The target was the regulatory protein GemA from Desulfuromonadales, or possibly one domain of it. Its site lay mainly on the start and exposed face of one helix, flanked by the N-terminal helix and a basic loop.

Target sequence: MATKKQIKLIHVVKGALNLDDDAYRDILATYGASSSKDLTPFKAAKLLADLEHKAEAAGVWKRRGAPGGKGKRPHNIEAGRYGRAAQLAKIEALLTVGGKPWGYADALAQRICKVDKVAWVPDDELYKLITALRKQAVREGWDLSGE

Starting 92-residue minibinder: SLLEERKRRYEFVKEKFLSSVYLIFAKRGLEGSRSFRYVLLKSDEIFNEGFKKGLSFEEVYEKVKRLLIKNGFDDKKLLKEIRKAFDKVVAQ

Structure prediction before any mutation:
Amino acid sequence: MATKKQIKLIHVVKGALNLDDDAYRDILATYGASSSKDLTPFKAAKLLADLEHKAEAAGVWKRRGAPGGKGKRPHNIEAGRYGRAAQLAKIEALLTVGGKPWGYADALAQRICKVDKVAWVPDDELYKLITALRKQAVREGWDLSGE
Amino acid sequence: SLLEERKRRYEFVKEKFLSSVYLIFAKRGLEGSRSFRYVLLKSDEIFNEGFKKGLSFEEVYEKVKRLLIKNGFDDKKLLKEIRKAFDKVVAQ
């Protein structure tokens, strides 16, 4: 069964797209379902991805991973699957310059991203750890000339 | 037909396995990750192509595992849970 979070998000995006009930039910029928609660977690994830893509194309939805529009993503760090290794390398470099162990970054992940390890931080949230480390670098006066 | 029966088997395994993978990632708070979303959708394609190419489920699993690792999901505990989920589904 689809999770409560999946069902909630599907209805939010349905509303953002202004889909009437008939159009929505036609889309569900392509997944073999008569309501979102009948979907499996996998099918609910596919439906949500499809609806979010349509809503982004229509200009009524913003991609996940942007912090409430207020924080800057590190412009030299690519978010997503191809940029993950680069972001982790940046985190390691900042830890090295600051004399901090990886446990320090895991504590940031726990506090900021609600996951136990940096390796488990979502791609669109890794920038939050880099931002926190750069702020600490300013406060403690780390030498970032090589960054 | 045998083709239809094999297609139904592939769809069953794909559906149950990828739903289990979703829940494993959700338990860890990773279900919102763009990399995970990509991996999940690409794994759907890997199953579909595996069916067309006549791949065994073990061959399909290895492709999904490589995709997970390539996208940074290489934690040993995580991969062990995913393997267990795969084995359980395939045994059904």

The structures were computed, as was every verdict on whether a change strengthened, weakened or preserved binding; nothing was measured. At the outset, the binder's first helix lay against target Q6, T40, P41, F42, K43 and A45, while its second reached target F42, K46, E52, R63 and R81. Each trial modified the best design so far, the incumbent.

In trial 1, with L41D included, the binder was predicted to track the incumbent closely. The leucine, in binder helix 2, had rested against target K46. The aspartate found no lasting partner, despite the potential for a salt bridge, and the binder docked differently. The change was not kept.

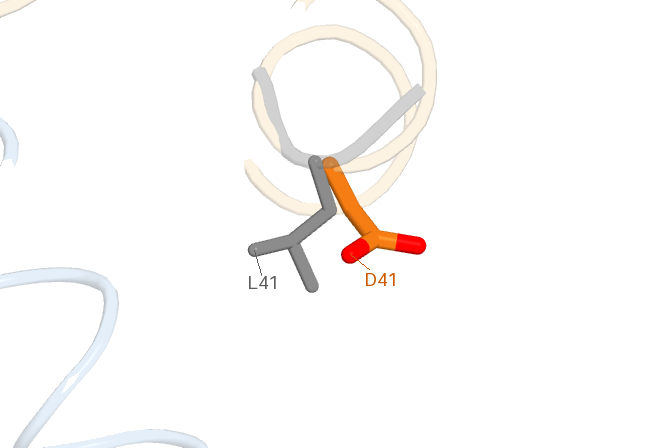
L41D, with no target residue near enough to draw; close-ups show the old side chain in gray, the new in orange and target residues in blue. Each close-up shows one of several predicted models, with close polar atoms joined by dashes; the text follows the consensus of the predictions, so the two can differ.

Following E15I in trial 2, the modelled complex was much less stable. The glutamate in binder helix 1 had hydrogen-bonded to target T40 and lain against T40 and K43. Isoleucine, whose side chain cannot hydrogen-bond, kept none of this, and the pose changed. That suggested a need for a polar partner beside T40.

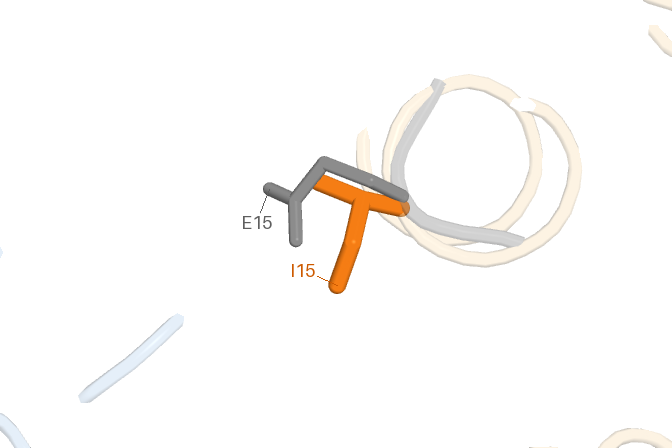
E15I, with no target residue within drawing range.

Where S19N was made, in trial 3, predicted affinity dropped sharply. The serine, also in helix 1, had touched target P41 and hydrogen-bonded to the backbone of F42. Asparagine kept that bond but traded P41 for a hydrogen bond to T40, while binder E15 lost its hold on the same threonine. The larger side chain probably crowded this spot.

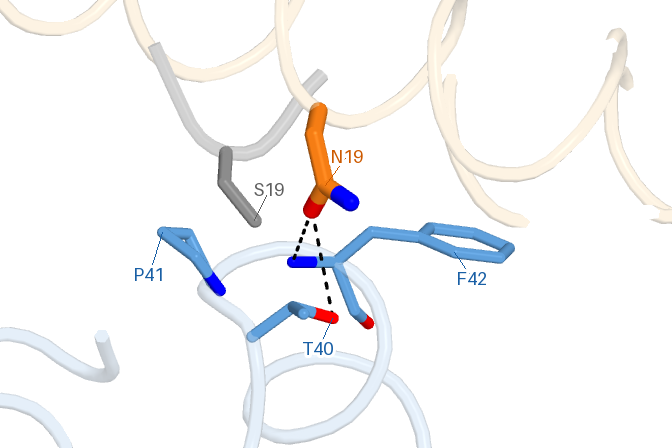
S19N beside target T40, P41 and F42.

Trial 4, S19N+R66K, was computed to be strongly unfavorable for binding. Binder N19 again bonded to target T40 and the F42 backbone and left P41, in a different pose. Binder position 66, in helix 3, made no stable contact as either residue, so the asparagine, already costly alone, was the likely cause.

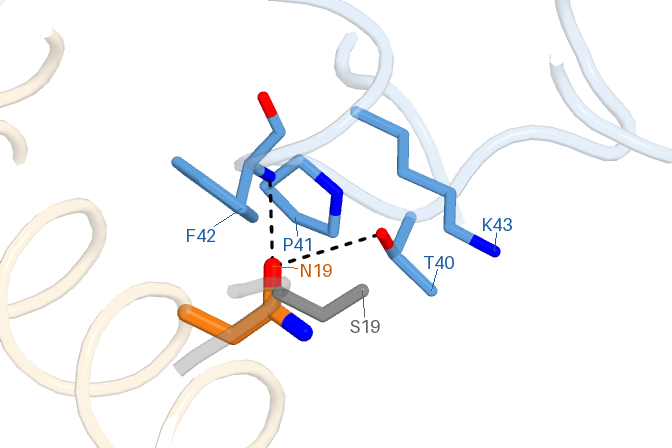
S19N with target T40, P41, F42 and K43.

With Y38L+D44A in trial 5, predicted affinity stayed about where it was. In binder helix 2, Y38 had only grazed target R81, and leucine lost that touch. Alanine at 44 gave up the aspartate's salt bridge to target K46 but still met F42. The bridge seemed dispensable, at least in this pairing, and the incumbent stayed.

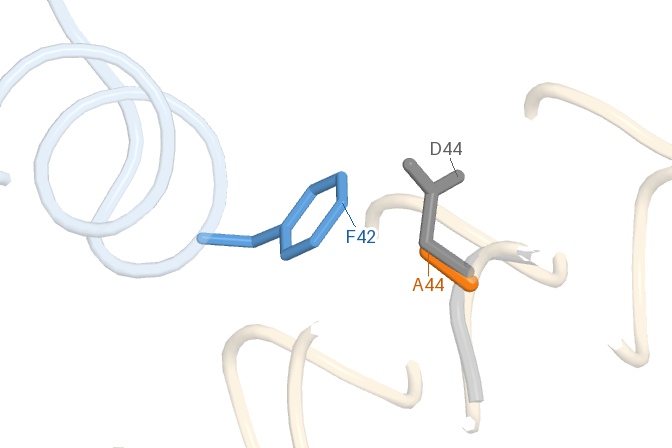
D44A next to target F42.

With S35A included, in trial 6, the binder was expected to outbind the incumbent. The serine in helix 2 had lain against target R81 and hydrogen-bonded to its backbone, whereas alanine had no steady contact. The pose shifted, and binder R37 gained a hydrogen bond to the backbone of target R64. Alanine's preference for helices or the new seating may have helped. This design became the incumbent.

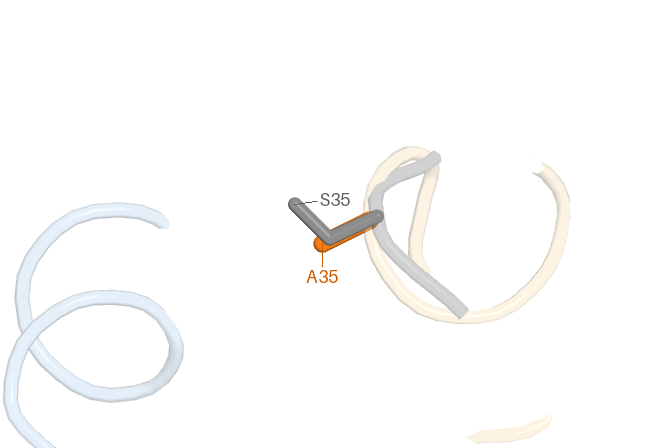
S35A, with no target residue close enough to show.

Following Y22L+F73M in trial 7, the complex was predicted to be far less stable. The tyrosine in binder helix 1 had spanned target Q6, P41 and A45, and the shorter leucine missed A45. In a different pose, the methionine in a binder loop met target W120, where F73 had held nothing. Losing the broad ring was a plausible cause, though it was not tested alone.

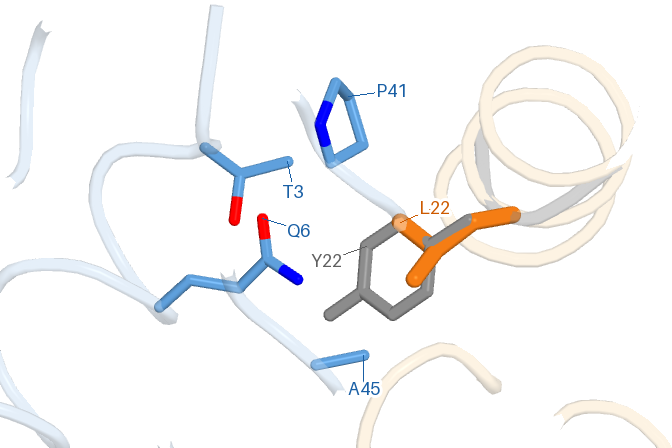
Y22L among target T3, Q6, P41 and A45.

Where G72M was made, in trial 8, computed affinity slipped. This binder loop position went from no regular contact to a faint brush with target A85, and the pose shifted. The contacts did not explain the loss, although the loop may have needed glycine's backbone freedom.

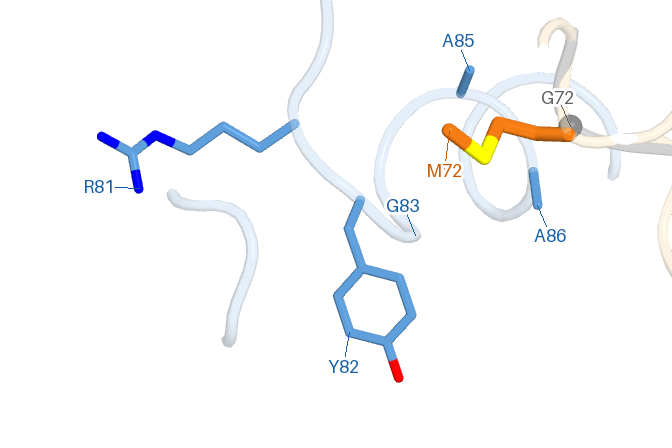
G72M near target R81, Y82, G83, A85 and A86.

Trial 9, E15D+G32N, was predicted to be favorable for binding. The shorter acid at binder position 15 kept its hydrogen bond to target T40 and let go of K43. In the loop before binder helix 2, asparagine hydrogen-bonded to target R64, which glycine had scarcely reached. Binder E31 lost its salt bridge to target K5. Neither change could be credited alone, and both joined S35A in the new incumbent.

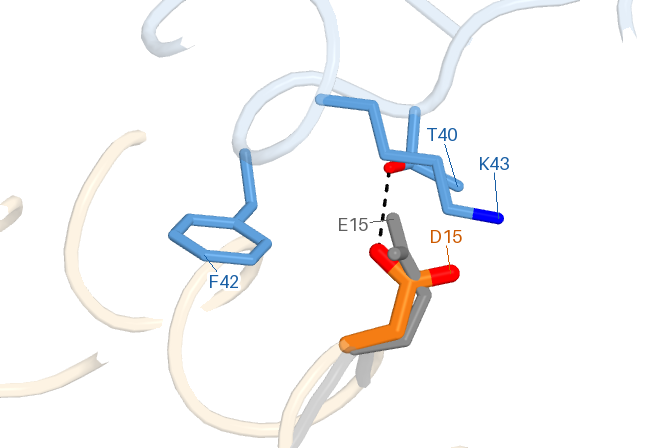
E15D beside target T40, F42 and K43.

With D15E+S19D in trial 10, modelled affinity fell steeply. The restored glutamate formed a salt bridge with target K43 but left T40, and binder K14 came off target F42. Aspartate at 19 retained the serine's contacts, which by now included a hydrogen bond to T40. Extra bulk or two neighboring acids may have hurt, but the changes could not be separated.

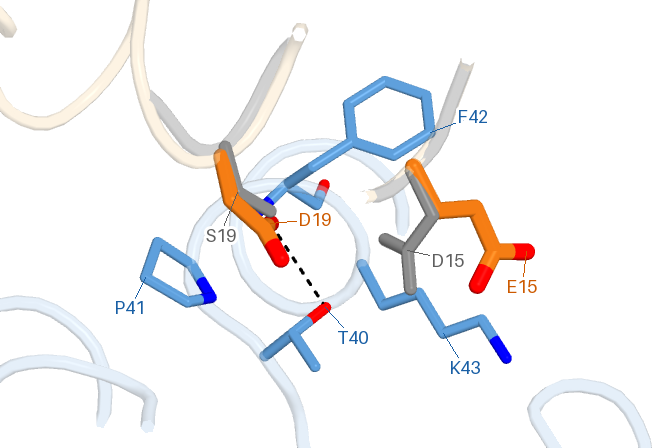
D15E+S19D with target T40, P41, F42 and K43.

With Y22L+R34L included, in trial 11, the binder was predicted to underperform the incumbent badly. Leucine at 22 again missed target A45 and lacked the tyrosine's hydrogen bond to Q6. R34L, in binder helix 2, removed a positive charge from beside target R63, which might have been a relief, but made no contact in the altered pose. Suspicion fell on Y22L, shared with trial 7.

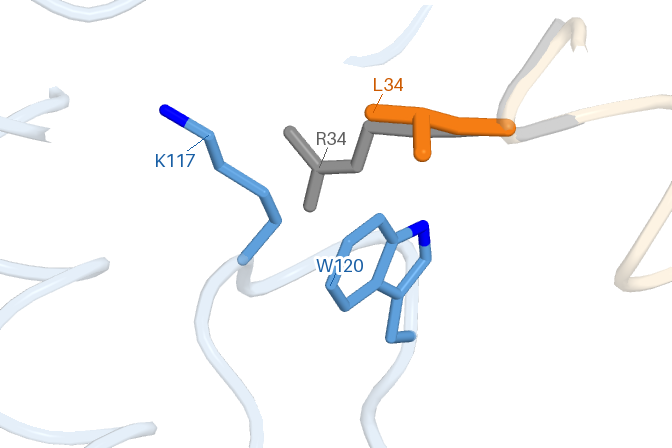
R34L near target K117 and W120.

Following S19T+D44E in trial 12, the computed complex was much less stable. Glutamate at binder position 44 preserved the aspartate's contacts with target F42 and K46. Threonine at 19 still touched target P41 but lost both hydrogen bonds, and binder N32 and R37 lost theirs to target R64. Threonine's extra methyl group, probably awkward in a tight space, was the likelier culprit.

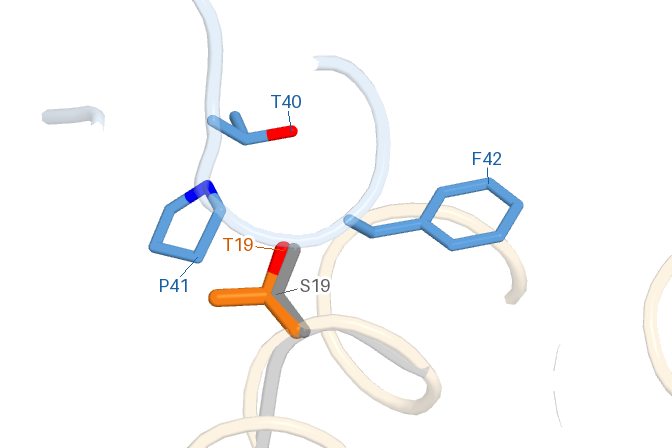
S19T against target T40, P41 and F42.

Where A35P was made, in trial 13, predicted affinity was essentially preserved. Proline leaned on target W120, where alanine had no partner. Proline is often tolerated in a helix's first turn, which may explain the lack of a penalty, but the incumbent kept A35.

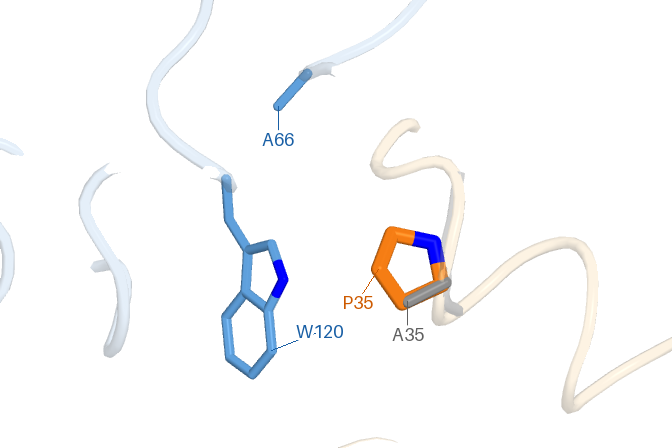
A35P with target A66 and W120.

Trial 14, Y22A+D44K, was predicted to be very unfavorable for binding. No reliable pose emerged, so the new contacts were unknown. Alanine removed the ring that had covered target Q6, P41 and A45, while lysine put a positive charge where aspartate had paired with target K46. Either could have done the damage.

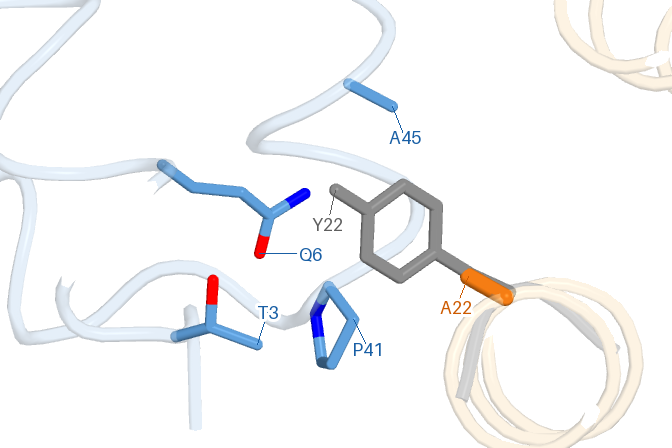
Y22A laid onto the incumbent's pose, with target T3, Q6, P41 and A45.

With L41F+G72P in trial 15, expected affinity fell. Phenylalanine added target A45 to the leucine's contacts with K46 and A49, and proline reached target W120, but the binder sat differently. The added contacts did not account for a decline. As in trial 8, replacing binder G72 may have strained its loop.

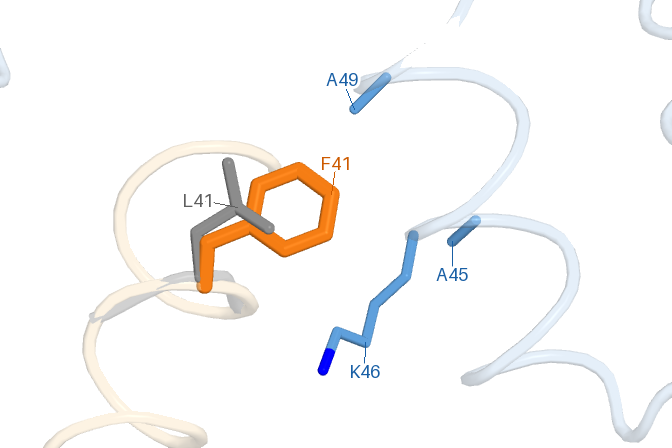
L41F against target A45, K46 and A49.

With S19N included, in trial 16, the binder was predicted to fall far short of the incumbent. The serine had engaged target T40, P41 and the F42 backbone, whereas the variant could not be placed with confidence. This echoed trial 3 and again suggested too little room for asparagine.

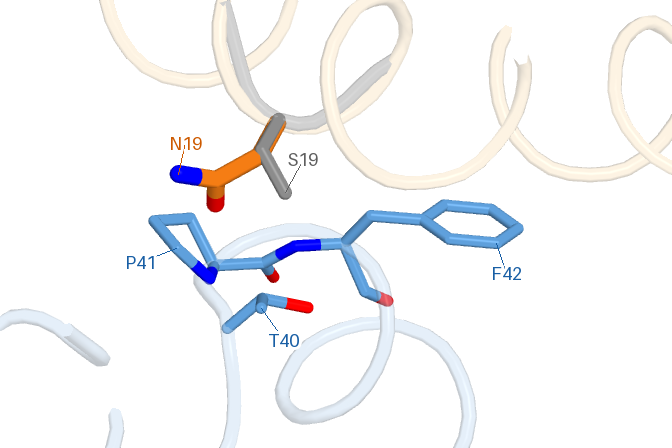
S19N overlaid on the incumbent's pose, beside target T40, P41 and F42.

Following N32M+I69V in trial 17, the modelled complex was about equally stable. Methionine exchanged the asparagine's hydrogen bond to target R64 for a nonpolar contact with L9. Binder R37 also left R64, while binder E31 regained target K5, so the gains may have offset the losses. Binder position 69, in helix 3, stayed off the interface. Neither change was kept.

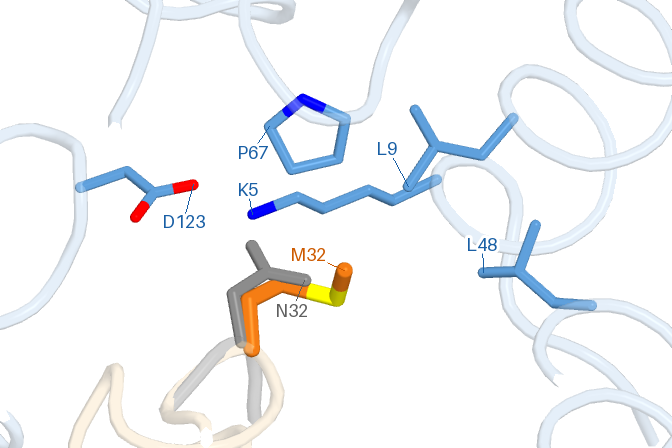
N32M with target K5, L9, L48, P67 and D123.

The best design overall was that of trial 9, carrying E15D+G32N+S35A. It was predicted to bind far better than the start, with a confidently modelled interface.

Final sequence: SLLEERKRRYEFVKDKFLSSVYLIFAKRGLENSRAFRYVLLKSDEIFNEGFKKGLSFEEVYEKVKRLLIKNGFDDKKLLKEIRKAFDKVVAQ

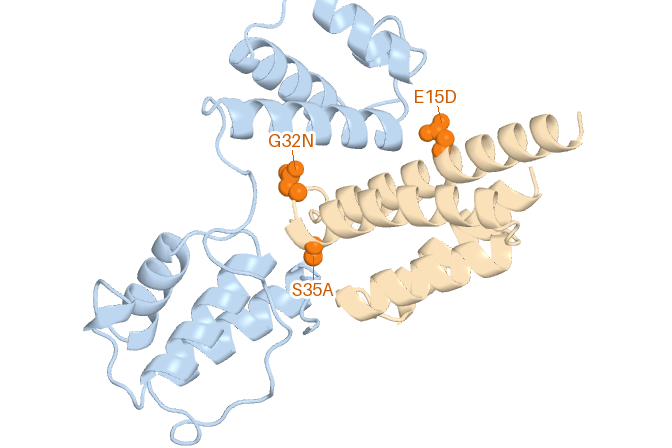
The final complex, with the target in pale blue, the binder in pale orange and side chains differing from the start as orange spheres.

The predictions favored a binder anchored on target T40, P41 and F42. That called for a hydrogen-bonding acid at binder position 15, aspartate in the best design, and a small serine at 19 to reach the F42 backbone. Tyrosine at 22 bridged target Q6, P41 and A45, although its replacements were only tried alongside other changes. Binder L18 and L40 against target F42, and L23 against P41, supplied nonpolar packing but were never varied.

The edges looked more forgiving. Alanine or proline was preferred to serine at binder position 35, and positions 32, 41 and 44 each accepted quite different chemistry in at least one trial. The predictions argued against isoleucine at 15, anything larger than serine at 19, shrinking Y22, replacing G72 and, more tentatively, a lysine at 44 facing target K46.